Client: A tyrosine sits in a loop at the binding site of my target, a MoaD/ThiS family protein from a Nitrososphaeria archaeon. How does my minibinder meet it?

Target: MQTVLINGSRSDTSSVFIGESLIRIEVRFYAYLREITGKHSESIILKEGSTIIDALKLIIDKYGEHMRRYILDDEGQIRNNITIAINAQRIDRARIEGYPLNDGDVLVIIPPTAGGIND

Starting binder: MEEDKEQEKKLKQFIIKMAEKQEGYKLLFVEVKIIGDGKFDIDMIFLLPNGTIVMLEMIVKKDDPKIEKRILDFINEKIEEVKKKQ

This is the structural model for those sequences.
Amino acid sequence: MQTVLINGSRSDTSSVFIGESLIRIEVRFYAYLREITGKHSESIILKEGSTIIDALKLIIDKYGEHMRRYILDDEGQIRNNITIAINAQRIDRARIEGYPLNDGDVLVIIPPTAGGIND
Amino acid sequence: MEEDKEQEKKLKQFIIKMAEKQEGYKLLFVEVKIIGDGKFDIDMIFLLPNGTIVMLEMIVKKDDPKIEKRILDFINEKIEEVKKKQ
Repeated sequence: MQTVLINGSRSDTSSVFIGESLIRIEVRFYAYLREITGKHSESIILKEGSTIIDALKLIIDKYGEHMRRYILDDEGQIRNNITIAINAQRIDRARIEGYPLNDGDVLVIIPPTAGGIND
Repeated sequence: MEEDKEQEKKLKQFIIKMAEKQEGYKLLFVEVKIIGDGKFDIDMIFLLPNGTIVMLEMIVKKDDPKIEKRILDFINEKIEEVKKKQ
């Protein structure tokens, strides 16, 4: 079910929807992530105030166990060899928790070096 | 084909070795694929000292006699372009 978000007006035609503010994030995939998703990138929609973790959870939920195992370790934490970047800037691992996203942000998930270099 | 994978590996290794000789950036990721019409499709990700990520893609003909120079020149040009925006 899709609802068009329109901020109220004079015409009383039923399409008025007053809801939460949303942001659009571009997620870029490299290496095995392209195999899992079949895409180079994907646009996702999140609530305003969402974090990097919220974006990752959405992607993992969408693509299932293969995505989850590639990004997360056995304890559910982002693997140490995954680099996360927002708008072409690497985000230090200590700052990822709670890191806020803004509309138009570009999230890049950069693959483990050991897996890509050994071939 | 098996020959294509060998050619992809050789160019990938060249890029890795070339990047190791450079100062001012670190190669994080490289993928080389042969596409139709005898071309390489090259994806690269670099990390600059200030934490900036530079993502580059280039397509080059396999029979380009200056392919190594063309790749290096492209990388250097784009990284300098990014540094100027900072």

Consultant: That is Tyr30, which the binder covers with Phe29, Ile45 and Met55. The binder's third strand also forms backbone hydrogen bonds with the target loop from Ala88 to Arg90. All structures and outcomes here are computed, and would need confirming by experiment. Each candidate makes replacements in the reference, the best binder so far.

Client: Which way would binding move with leucine 28 to isoleucine and isoleucine 45 to glutamate?

Consultant: Downward, the prediction says. Both original residues rest against target Ile110, and binder Ile45 also meets Tyr30. The candidate has no reliable pose, but burying a charge there is plausibly costly.

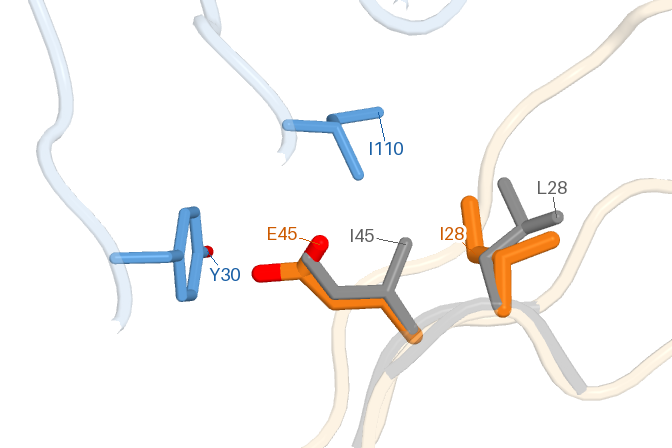
Leucine 28 to isoleucine and isoleucine 45 to glutamate, overlaid on the earlier pose near Tyr30 and Ile110, with old side chains gray, new ones orange and target residues blue. Here and below, any dashes link polar atoms that lie close in one sampled model; the discussion ignores those that don't recur across predictions.

Client: What's the effect of isoleucine 16 to tryptophan with threonine 52 to leucine?

Consultant: Negative, as modelled. Binder Ile16 has no stable target contact, and Thr52 only grazes target Ala88 and Gln89. With the new pose uncertain, contacts don't explain this.

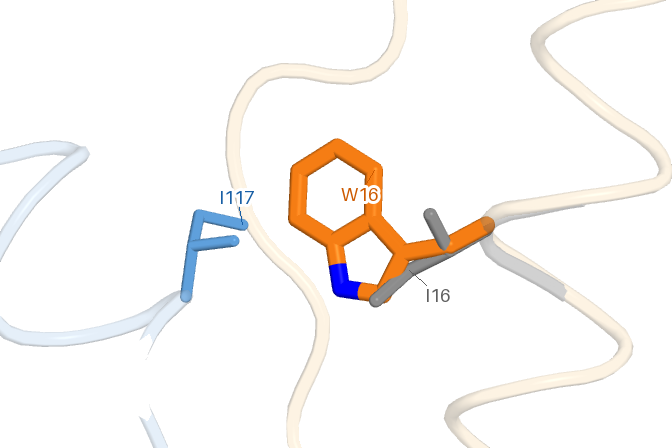
Isoleucine 16 to tryptophan, overlaid on the earlier pose near target Ile117.

Client: Gain, loss or no change from aspartate 43 to tyrosine and isoleucine 53 to tryptophan?

Consultant: A predicted loss. The aspartate's salt bridge to target Arg34 is given up, and tryptophan may crowd isoleucine's place among target Ala88, Arg90 and Ile110. No dependable pose emerges.

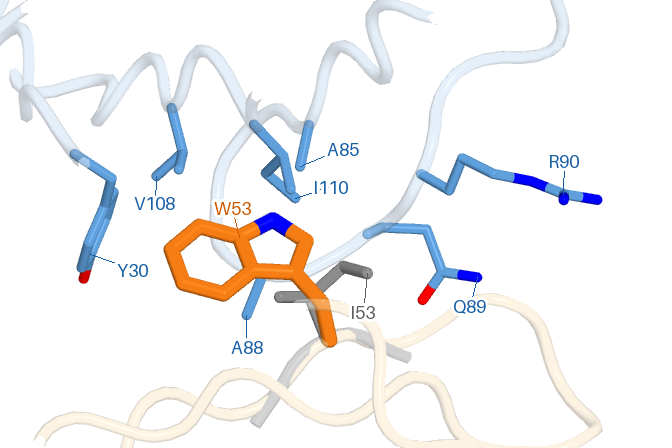
Isoleucine 53 to tryptophan, overlaid on the earlier pose near target Ala88, Arg90 and Ile110.

Client: Your verdict on lysine 12 to alanine with leucine 47 to phenylalanine: tighter, looser or the same?

Consultant: Looser, by prediction. Alanine cannot make lysine's hydrogen bond to the backbone of target Gly116, while the leucine only brushes target Arg90. The pose is uncertain, and either replacement could be responsible.

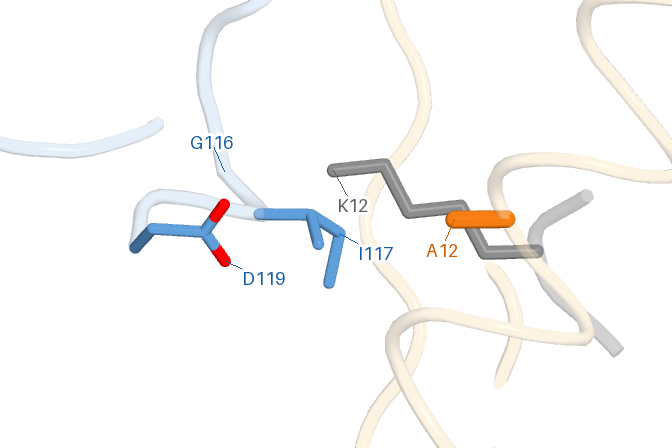
Lysine 12 to alanine, near target Gly116, Ile117 and Asp119.

Client: Could isoleucine 53 to methionine alone cost some grip?

Consultant: Yes, the modelled grip loosens. No clear pose emerges, but a longer, flexible side chain may fit less well between target Ala88, Arg90 and Ile110 than a branched one.

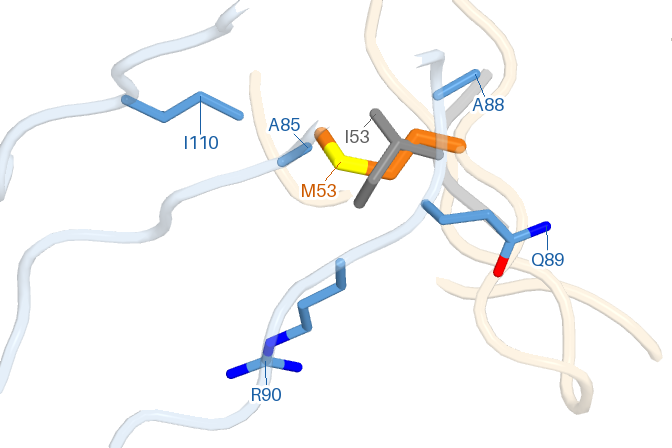
Isoleucine 53 to methionine, near target Ala88, Arg90 and Ile110.

Client: Where would glycine 51 to asparagine take binding?

Consultant: Upward, in the prediction, so this becomes the reference. Asparagine keeps the backbone pairing with target Arg90 and adds a hydrogen bond and packing against it. That probably outweighs the lost bonds to target Gln89. Binder Ile16 also gains contact with target Ile117.

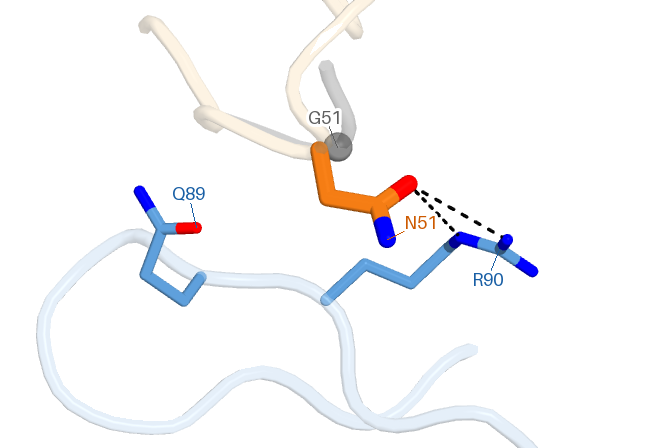
Glycine 51 to asparagine, beside target Gln89 and Arg90.

Client: What's the effect of phenylalanine 29 to histidine?

Consultant: Negative, as computed. Phenylalanine lies against target Tyr30, Ala31 and Pro111. Histidine keeps only the Ala31 packing, though it hydrogen-bonds to Pro111, Pro112 and, through its backbone, Thr113. Those bonds apparently don't repay the lost hydrophobic contact.

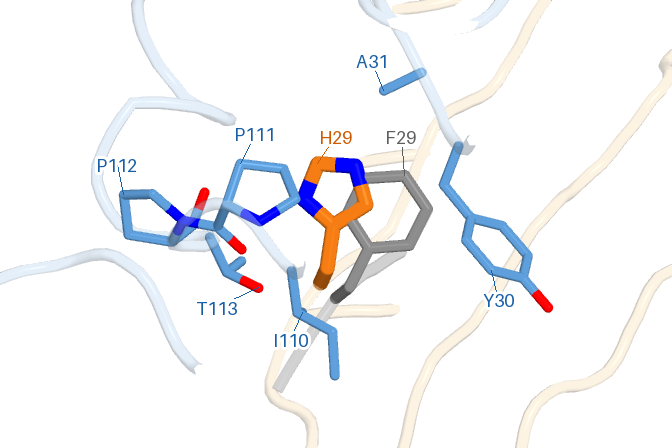
Phenylalanine 29 to histidine, near target Tyr30, Ala31 and Pro111.

Client: Gain, loss or no change from lysine 12 to glutamine with isoleucine 53 to phenylalanine?

Consultant: A large predicted loss, with no trustworthy pose. The lysine bonds to target Gly116 and leans on Ile117, so losing it may matter. The ring may also be too bulky beside target Ala88 and Arg90.

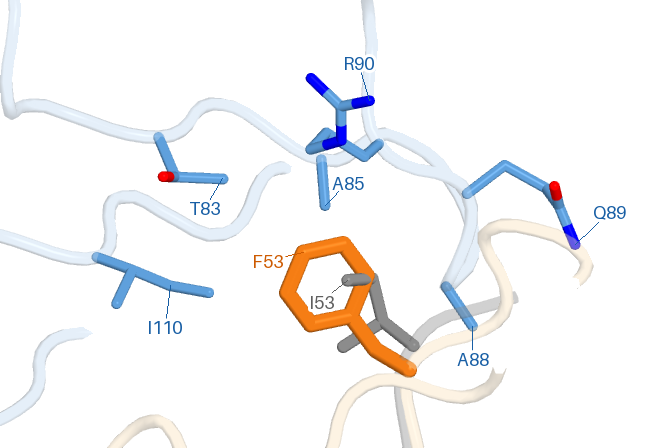
Isoleucine 53 to phenylalanine, near target Ala88, Arg90 and Ile110.

Client: Tighter, looser or the same with isoleucine 16 to tyrosine and glutamate 31 to aspartate?

Consultant: Looser, as modelled. Tyrosine meets target Thr113 and Ile117 as isoleucine does, and the shorter acid loses only a faint touch on target Ala31. The contacts offer little explanation.

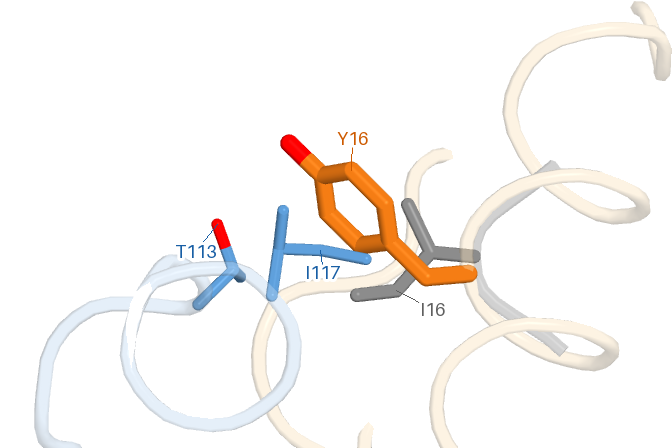
Isoleucine 16 to tyrosine, beside target Thr113 and Ile117.

Client: Could aspartate 43 to serine with isoleucine 53 to valine weaken the hold?

Consultant: No, the predicted hold tightens, and both enter the reference. Serine gives up the salt bridge to target Arg34. Valine keeps the backbone bond to target Ala88 and trades contact with Ile110 for Ala85. A compact branched residue may fit better, though neither replacement is tested alone.

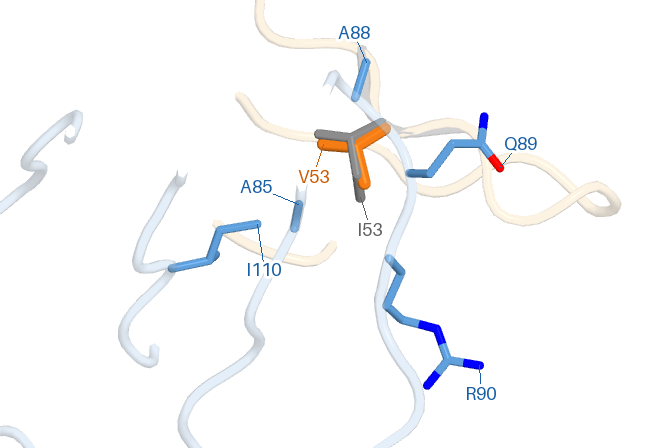
Isoleucine 53 to valine, near target Ala85, Ala88 and Arg90.

Client: Suppose the reference acquires leucine 27 to phenylalanine and leucine 47 to phenylalanine. Which way does binding go?

Consultant: Sharply downward, by prediction, with no settled pose. Binder Leu27 has no consistent contact, but Leu47 now rests on target Arg90, where a ring may not fit.

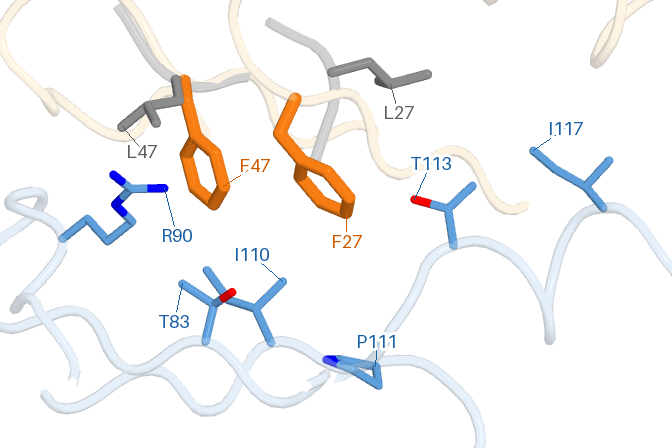
Leucines 27 and 47 to phenylalanine, with target Arg90, Ile110 and Ile117.

Client: And the effect of glutamate 31 to methionine with leucine 47 to phenylalanine?

Consultant: Strongly negative, as computed, and the pose is unresolved. The glutamate only skims target Ala31, so suspicion falls on disturbing the leucine's contact with target Arg90. Every candidate with binder Phe47 fares worse, though always alongside another replacement.

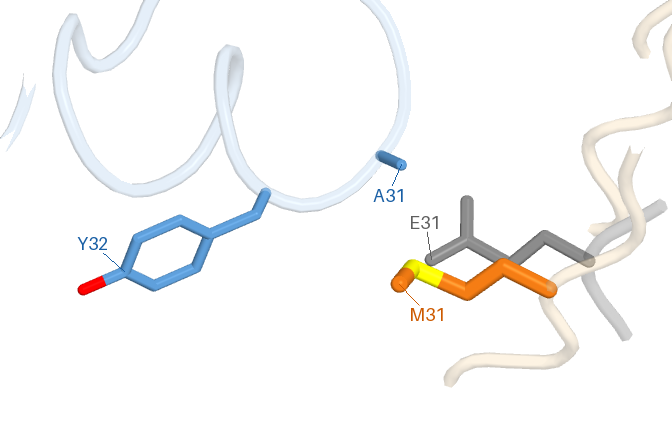
Glutamate 31 to methionine, near target Ala31 and Tyr32.

Client: Gain, loss or no change from aspartate 41 to glutamate and methionine 55 to glutamate?

Consultant: A large predicted gain, and both are carried forward. Binder Glu55 keeps methionine's packing against target Tyr30 and Val108, while its carboxylate adds a salt bridge to Arg28 and a hydrogen bond to Tyr30. Binder Glu41 just reaches target Arg34 and His40, so position 55 probably matters more, though that is an inference.

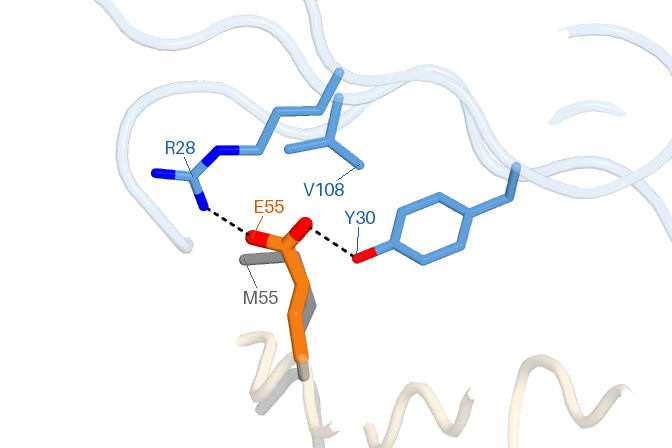
Methionine 55 to glutamate, near target Arg28, Tyr30 and Val108.

Client: What's the verdict on asparagine 51 to glycine with glutamate 55 to leucine?

Consultant: Much looser, as modelled. Leucine touches target Arg28 and Val108 but cannot form the salt bridge or the bond to Tyr30. Glycine also surrenders the side-chain contacts with target Arg90, so both likely contribute.

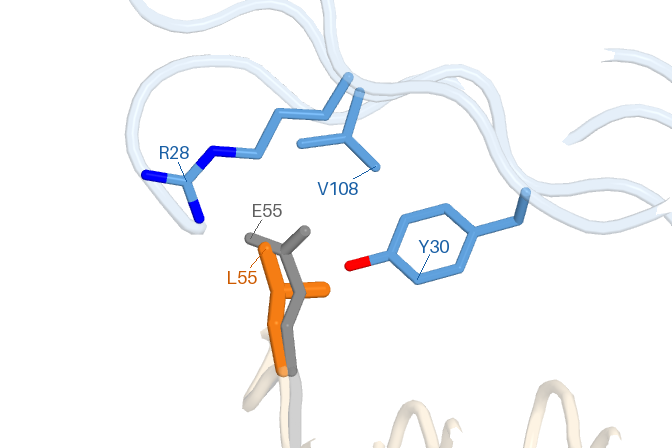
Glutamate 55 to leucine, near target Arg28, Tyr30 and Val108.

Client: Could glutamate 20 to lysine cost any grip?

Consultant: No, the expected grip stays about as before, and the reference stands. Either residue only brushes the target's tail around Asn118, which may be why reversing the charge matters little.

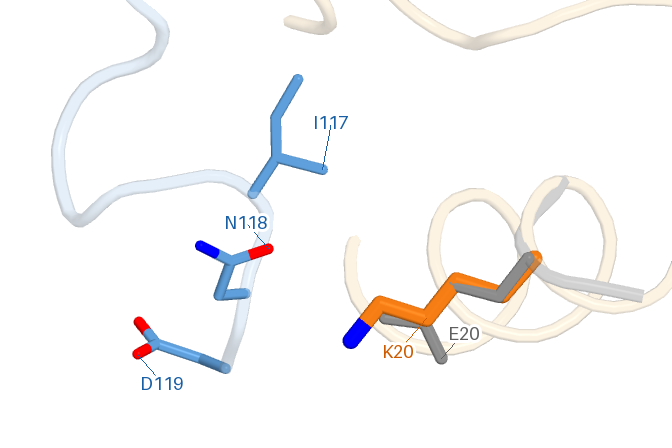
Glutamate 20 to lysine, near target Ile117, Asn118 and Asp119.

Client: Which direction would binding take with glutamate 55 to lysine and glutamate 57 to proline?

Consultant: Steeply downward, the prediction says. Their respective salt bridges to target Arg28 and Arg34 vanish, although binder Glu31 picks up Arg34. Lysine brings a positive charge toward an arginine, and proline may distort the binder's third strand.

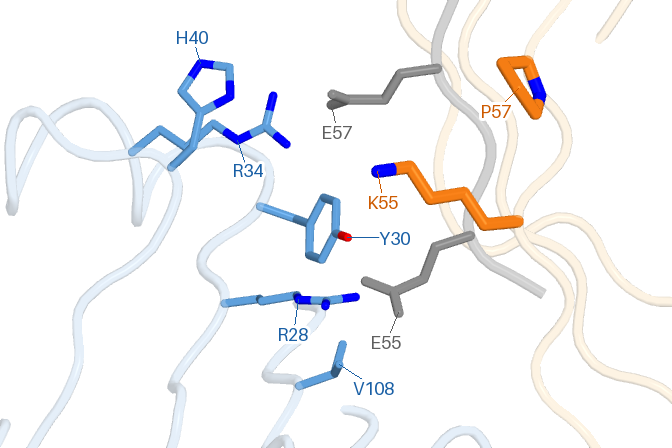
Glutamate 55 to lysine and glutamate 57 to proline, near target Arg28, Tyr30 and Arg34.

Client: What does methionine 1 to asparagine do?

Consultant: Neutral, as computed, so it isn't kept. Neither residue holds any lasting contact with the target, and the shifts in packing elsewhere seem to matter little.

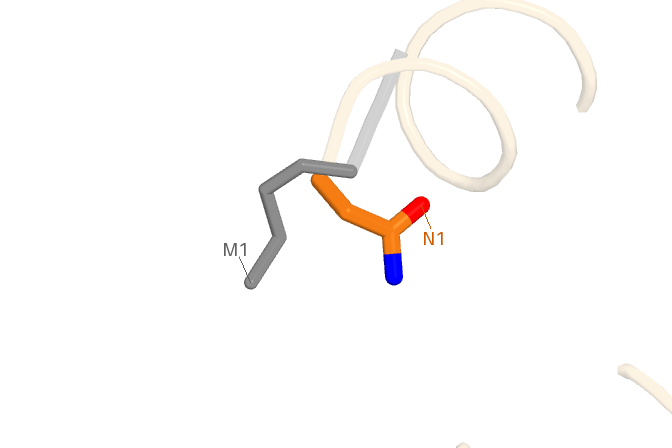
Methionine 1 to asparagine, with no target residue close enough to draw.

Client: Which design comes out best overall?

Consultant: The binder carrying Glu41, Ser43, Asn51, Val53 and Glu55, which is predicted to bind far better than the start, with a confidently modelled interface.

Final binder: MEEDKEQEKKLKQFIIKMAEKQEGYKLLFVEVKIIGDGKFEISMIFLLPNNTVVELEMIVKKDDPKIEKRILDFINEKIEEVKKKQ

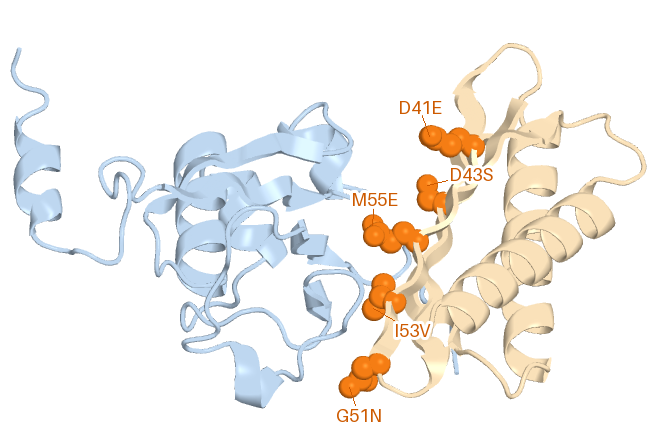
The final complex, with the target pale blue, the binder pale orange and side chains that differ from the start as orange spheres.

Client: So what does this target want from a binder?

Consultant: The predictions favor a hydrophobic center with polar partners around it. Binder Phe29 and Ile45 cover the target's Tyr30, Ile110 and Pro111. Glutamate at binder position 55 engages target Arg28 and Tyr30, while another at 57 pairs with target Arg34. Along the target's Ala88 to Arg90 loop, they favor backbone pairing, with asparagine at binder position 51 and a small branched residue at 53.

They disfavor histidine at binder position 29 and methionine at 53. Judging from paired replacements only, they also argue against aromatic rings at 47 or 53, an acid at 45, leucine or lysine at 55, proline at 57 and giving up binder Lys12.